The target is an SsgA family sporulation/cell division regulator from Actinomycetes.

Target sequence: MNSSSTVSAELGLRLVVPDRTTVPLLAGLEYAADDPYAIRMAFYVGNDEPVEWIFARELLTVGIVRKVGDGDVEVWPAGPDDTTLNIALSSPFGNALFEVPLSPLADFLHRTYQVVPAGQESEFVDMDAELENLLWPS

Starting binder sequence: SLSEETIERLRDFAEELEEVLEDAEKYYKGGYYDPAEVHREVRYAVEEFYPEEEAENVFKRLKRLSIEALFELVEAIRERVEEEEAQ

The predicted pose of the binder on its target:
Amino acid sequence: MNSSSTVSAELGLRLVVPDRTTVPLLAGLEYAADDPYAIRMAFYVGNDEPVEWIFARELLTVGIVRKVGDGDVEVWPAGPDDTTLNIALSSPFGNALFEVPLSPLADFLHRTYQVVPAGQESEFVDMDAELENLLWPS
Amino acid sequence: SLSEETIERLRDFAEELEEVLEDAEKYYKGGYYDPAEVHREVRYAVEEFYPEEEAENVFKRLKRLSIEALFELVEAIRERVEEEEAQ
Repeated sequence: MNSSSTVSAELGLRLVVPDRTTVPLLAGLEYAADDPYAIRMAFYVGNDEPVEWIFARELLTVGIVRKVGDGDVEVWPAGPDDTTLNIALSSPFGNALFEVPLSPLADFLHRTYQVVPAGQESEFVDMDAELENLLWPS
Repeated sequence: SLSEETIERLRDFAEELEEVLEDAEKYYKGGYYDPAEVHREVRYAVEEFYPEEEAENVFKRLKRLSIEALFELVEAIRERVEEEEAQ
């Protein structure tokens, strides 16, 4: 039962477009205990397949309190009351800025830490599965 | 049972990966840590030992692991090589 634990959520967010307008979007959040360092976020843009990004859980958690980045991603709290989290993504195909409601994201992260506590992630990594992927990559 | 070629590839990959991680750990201890640089070096190591069509999936999986977990993976690779050589 424990090895298949997952946490999921959906939230509404906004994509910042040129001229300072925003477009409402939905995003799906997924976390799996056997991939304990990662949050998968799927951004639903129109009728196309969602755009997926994988974030370090710690990056998002720190980004709630201060600006942090890891090259392709920057995360920082926004607004005078910190009700929004900015996520800026860079790729060869362009840049995107998302405004994410902080409270539902923080609630999701809290739920992931109830499944895999901070600092205990390595205990949940399936090293046999990681080794198998090195032997037989898809 | 793995081929001798596969065993040698895994051994060499583990050595290369460990060198990347040891270098990253030195910079971290010195107060500088750039995750993007570590990810680029891991990607280069993967691309050295895996063809293009496989490398992306291998890298995406390794990218998710902490430095500590990657060191544990290096140990797991070496244990597997030892098991295969003892056969």

The complexes described here are computer models, and every outcome is a prediction rather than a measurement.

Trial 1. The starting design is the first reference. Its Y50 hydrogen-bonds to the backbone of target L134, V58 rests on target P137, and L73 lies against target M127, E130 and L134. What does Y50L+V58I+L73V do?

Result: The variant is a poorer predicted binder and cannot be placed reliably on the target. Losing the tyrosine hydroxyl and shortening residue 73 may both loosen the fit.

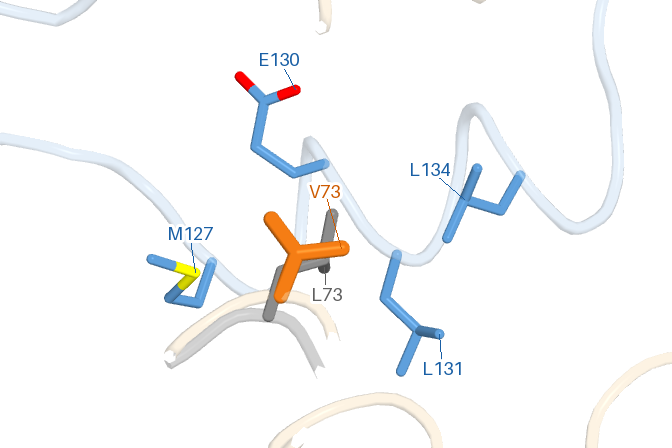
Binder L73V beside target M127, E130, L131 and L134, with the old side chain gray, the new one orange and target residues blue. Here and below, any dashes link polar atoms that lie close in one sampled model; only those that persist from model to model count as bonds in the text.

Trial 2. Binder A36 only grazes target D70 and G71. What happens with A36D+V58A+L73A, which adds a charge there and trims the contacts with target P137 and L134?

Result: Predicted binding is greatly impaired, again with no dependable binding geometry. The alanines probably leave hydrophobic surface uncovered, and the aspartate could repel target D70.

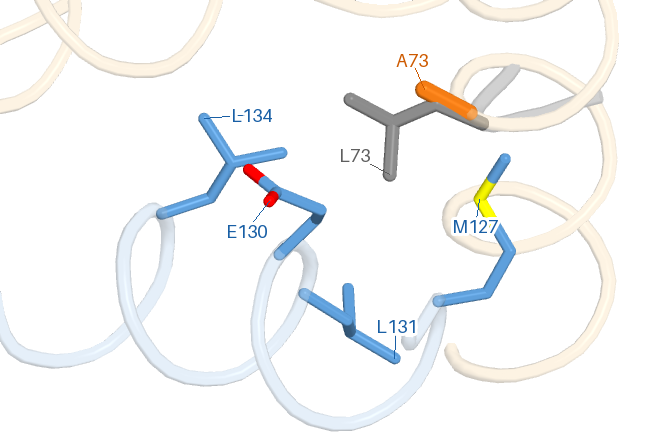
Binder L73A with target M127, E130, L131 and L134.

Trial 3. In the binder's fourth helix, A69 just reaches target Y37 and M127, while E72 leans on M127. How does A69V+E72M fare?

Result: This is a far better predicted binder and becomes the reference. V69 meets target D35, Y37 and V125, and M72 spans target Y37, S122, V125 and M127. This largely nonpolar patch likely suits the added hydrophobic bulk. Elsewhere, binder G31 gains a backbone hydrogen bond to target A56, and binder Y32 settles against target W53 and F55.

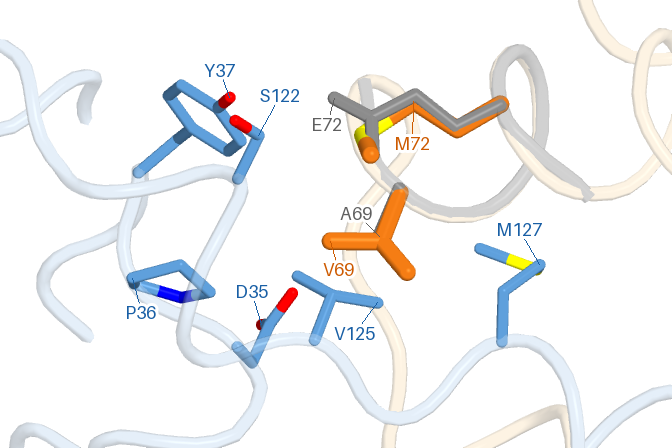
Binder A69V+E72M among target D35, Y37, S122, V125 and M127.

Trial 4. Binder Y33, in a short strand, lies against target I54 and pairs with its backbone. Binder N57 hydrogen-bonds to the backbone of target S138. What follows from Y33L+N57Y?

Result: The pair is predicted to impair binding. Y57 hydrogen-bonds to target N133 and touches P137 and S138, but L33 loses I54. The broken strand pairing may cost more than the new contacts repay.

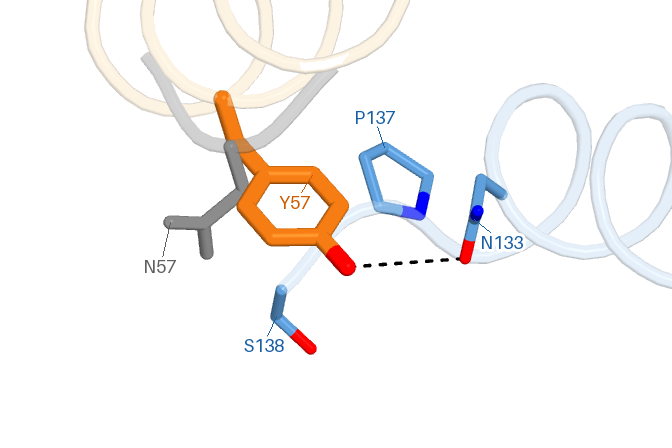
Binder N57Y with target N133, P137 and S138.

Trial 5. Binder K29 skims target D70, D72 and V73. Binder Y32 contacts target W53, F55, V73 and L89 and hydrogen-bonds to the backbone of D72 and S90, while binder D34 touches target W53. What about K29P+Y32V+D34P?

Result: Predicted binding improves, and all three mutations enter the reference. V32 gives up the tyrosine's hydrogen bonds but keeps its hydrophobic partners, and binder P34 and P35 both rest on target W53. Valine favors strands and proline restricts the backbone, so together they may hold this segment in its bound shape.

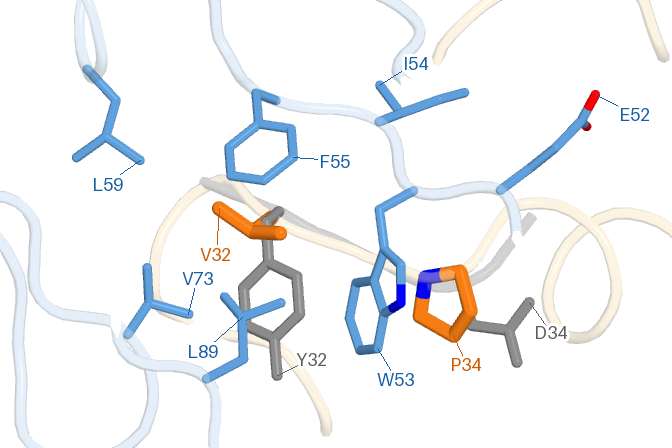
Binder Y32V+D34P against target W53, F55, V73 and L89.

Trial 6. Binder K63 has only a glancing contact with target R40, and binder L65 sits on target E130. Does K63R+L65V make a difference?

Result: Predicted binding is essentially unchanged, so the reference stays. R63 remains peripheral, and V65 touches target D35 instead of E130. The substitutions are conservative and seem only to trade contacts.

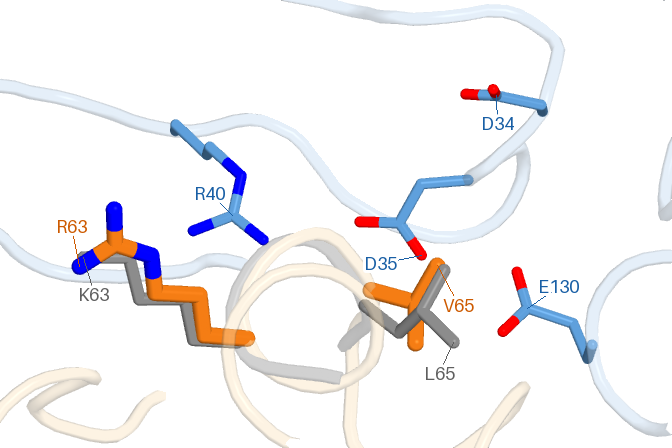
Binder K63R+L65V near target D34, D35, R40 and E130.

Trial 7. Binder Y50 touches target L134 and P137 and bonds to the L134 backbone, while binder V69 nestles among target D35, Y37 and V125. What comes of Y50L+V69F?

Result: The variant is a much poorer predicted binder. L50 cannot make the hydrogen bond and hardly reaches the target. F69 leaves target Y37 and extends to P36, M127 and E130, while binder R61 and L65 stop packing against E130. A lost anchor, crowding by the ring, or both could be responsible.

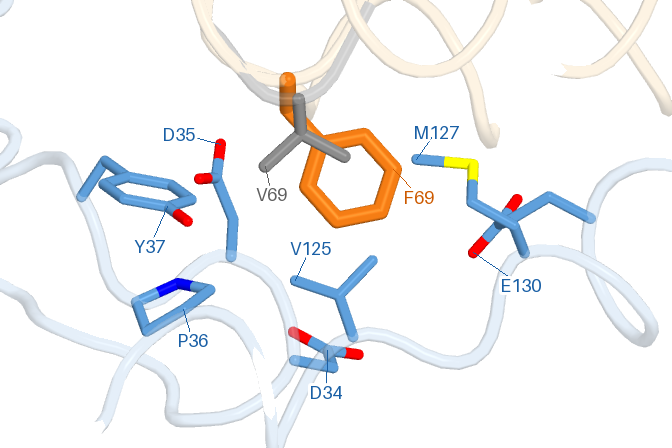
Binder V69F among target D35, P36, Y37, V125, M127 and E130.

Trial 8. Binder G30 brushes target L59, D70 and V73, Y33 pairs with target I54, and I77 covers target L131 and L134. How does the complex respond to G30D+Y33V+I77L?

Result: Predicted binding falls sharply, and the binder shifts. D30 finds no stable partner, V33 loses I54, and L77 retains only L131. Binder L2, L10 and F13 also leave target L134 and L135. Disturbing the strand and its preceding loop may have unseated the wider interface, though L77 could contribute.

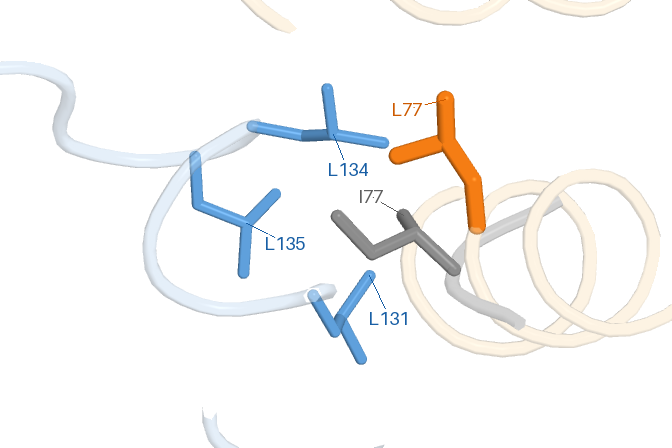
Binder I77L with target L131, L134 and L135.

Trial 9. Binder R61 forms a salt bridge with target E130 and touches N133, and binder E68 lies on target Y37. What is the effect of R61H+E68R?

Result: The variant is about as good a predicted binder as the reference and is not kept. H61 exchanges the salt bridge for a hydrogen bond to target N133, and R68 still lies on Y37. The salt bridge appears replaceable, and the charge at binder position 68 seems unimportant.

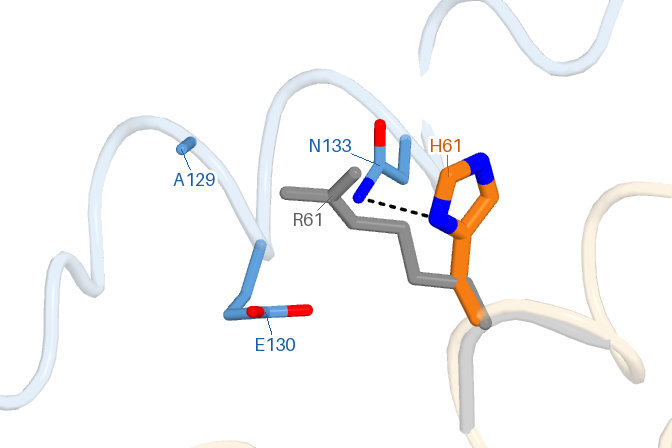
Binder R61H beside target A129, E130 and N133.

Trial 10. Binder G30 sits at the edge of the interface, Y33 holds target I54, and S66 hydrogen-bonds to target D35 through both side chain and backbone. Where does G30S+Y33Q+S66P lead?

Result: These mutations are predicted to impair binding severely, and the binder is displaced. S30 makes no lasting contact, Q33 moves to target A56 and E58, and binder G31 loses its backbone bond to A56. P66, with neither a hydroxyl nor a backbone NH, rests on target Y37 instead. Losing hydrogen bonds at two separate sites is a plausible cause.

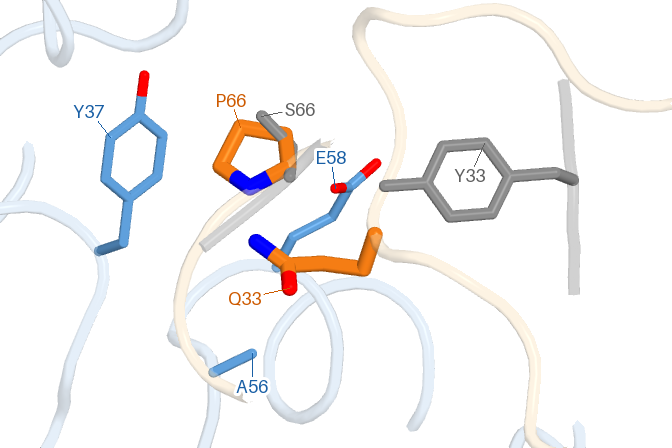
Binder Y33Q+S66P with target Y37, A56 and E58.

Trial 11. Binder E37 touches target F93, and binder A76 faces target M127 and L131. What does E37F+A76E bring?

Result: Predicted binding hardly moves, and the reference stands. F37 forms no consistent contact, despite the chance of aromatic packing. E76 keeps target M127 but loses L131 and approaches the like-charged D128. The contacts do not explain why this costs so little.

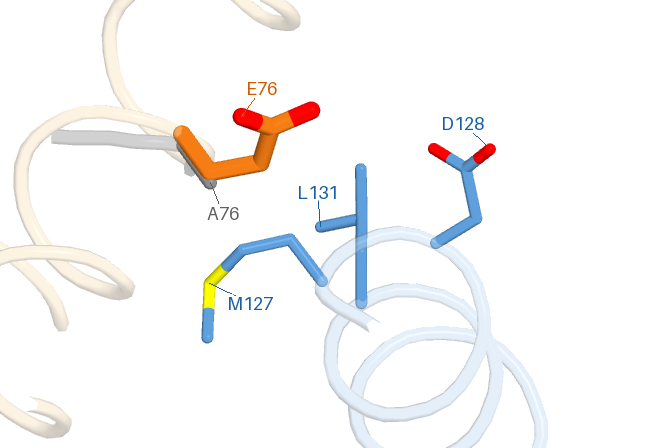
Binder A76E near target M127, D128 and L131.

Trial 12. Binder P35 begins the second helix against target E52, W53 and I54, and binder E68 rests on target Y37. What happens when proline leaves one site and enters the other, in P35A+E68P?

Result: The variant is a better predicted binder and takes over as the reference. Unlike proline, A35 has a backbone NH, and it gains a backbone hydrogen bond to target E52, which likely extends the strand pairing. P68 keeps the contact with target Y37 and may steady the start of the fourth helix.

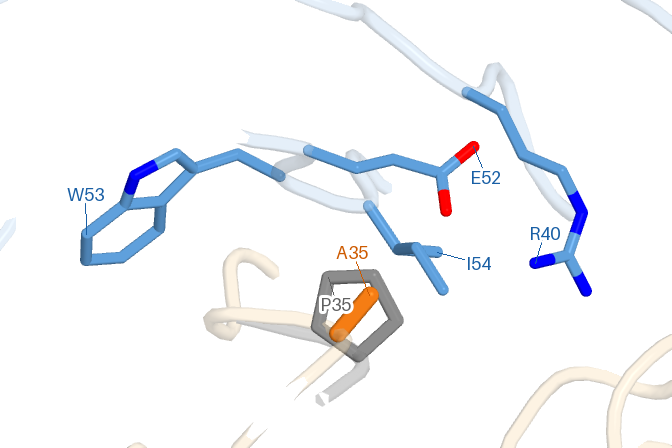
Binder P35A beside target E52, W53 and I54.

Trial 13. Binder P34 sits on target W53, and binder V58 on target P137. How do the larger side chains of P34W+V58Q fare?

Result: They are predicted to impair binding. W34 adds a contact with target F93, while Q58 leaves P137 for target L134 and the backbone of N133. Binder R61 loses target E130. The new contacts may not make up for proline's rigidity and valine's compact fit.

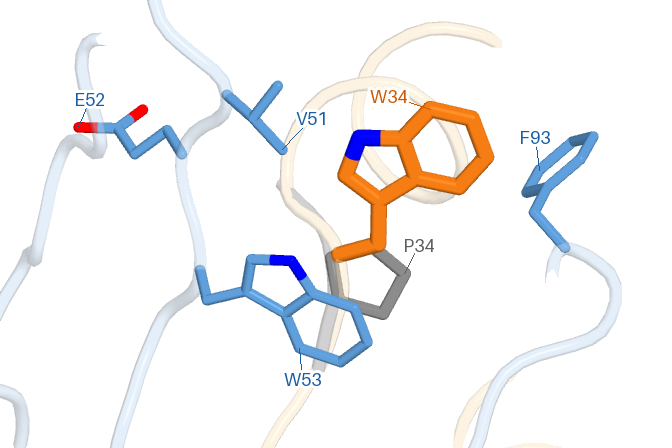
Binder P34W with target V51, E52, W53 and F93.

Trial 14. Binder L10, in the first helix, meets target L135, and binder A76 meets target M127 and L131. What does L10I+A76V change?

Result: There is no appreciable change in predicted binding, so neither mutation is carried forward. Both residues keep their partners. Binder L2 gains target W136 while binder M72 loses target M127, which suggests an even exchange.

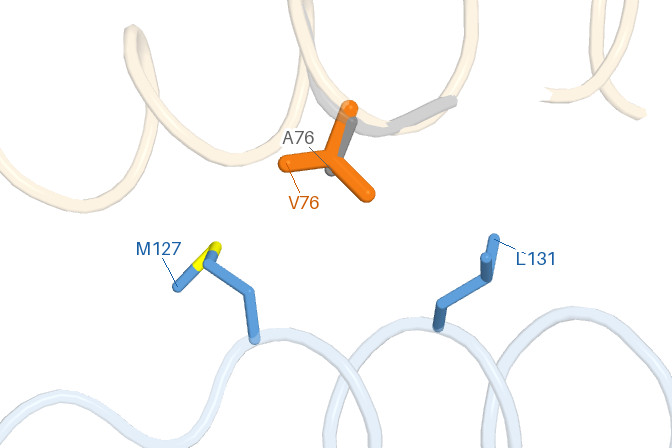
Binder A76V against target M127 and L131.

Trial 15. Binder Y33 contacts target I54 and pairs with its backbone, while binder E37 now only grazes target F93. What is the outcome of Y33D+E37L?

Result: This is a far poorer predicted binder, although D33 keeps both the backbone bond and contact with I54. L37 has no regular partner. Since trial 11 tolerated a hydrophobic residue at 37, suspicion falls on D33, as aspartate is a weak strand former and a poor neighbor for isoleucine.

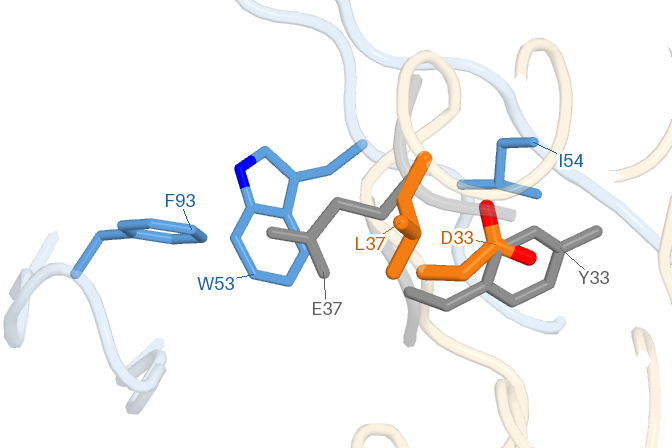
Binder Y33D+E37L near target W53, I54 and F93.

Trial 16. Binder P29 lightly touches target D70, while binder Y33 and A35 pair with the backbones of target I54 and E52. What results from P29L+Y33K+A35Q?

Result: Predicted binding is heavily impaired. L29 reaches target V73, but K33 and Q35 both lose their hold, and binder V32 leaves target F55. The likely cause is that the strand pairing comes apart.

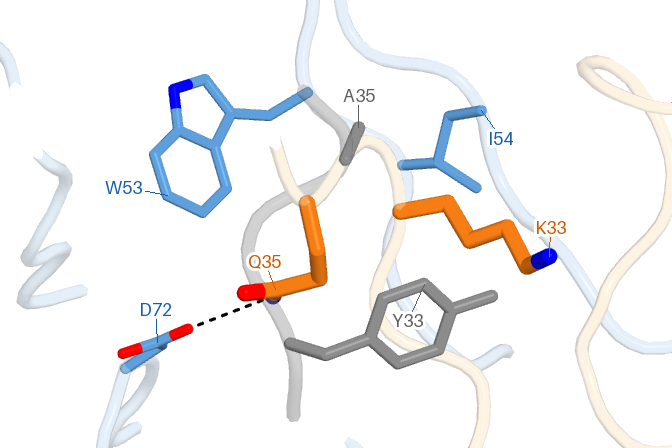
Binder Y33K+A35Q with target W53, I54 and D72.

The best design is the reference from trial 12, carrying K29P+Y32V+D34P+P35A+E68P+A69V+E72M. It is a far better predicted binder than the start, and its interface is modeled with confidence.

Final binder sequence: SLSEETIERLRDFAEELEEVLEDAEKYYPGGVYPAAEVHREVRYAVEEFYPEEEAENVFKRLKRLSIPVLFMLVEAIRERVEEEEAQ

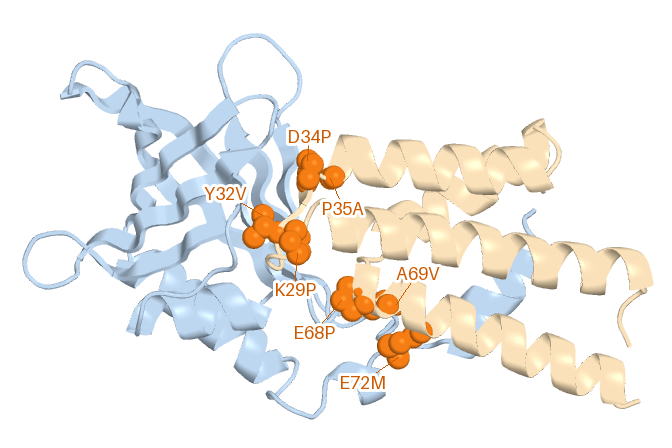
The final complex, with the target pale blue, the binder pale orange and the side chains that differ from the start as orange spheres.

The predictions favor a binder that covers three areas, although mutations always came in groups and individual roles are inferred. Along the target strand from E52 to A56, they favor backbone pairing by binder G31, Y33 and A35, with compact V32 and P34 against target W53. At target Y37, V125 and M127, they favor moderately sized hydrophobic residues, binder V69 and M72, with P68 alongside and S66 bonding to target D35. Around target L131, L134, L135 and P137, they favor keeping the nonpolar cover of binder V58, L73 and I77, supported by the first helix and the hydrogen bond from Y50.

Binder positions 37, 61, 63, 65 and 76 appear more forgiving. The models argue most consistently against replacing binder Y33, since every variant that did so was a poorer predicted binder. They also discourage replacing binder G30, Y50 or V58, shrinking L73, putting phenylalanine at 69, or placing proline at 35 or 66, where it removes a backbone hydrogen-bond donor.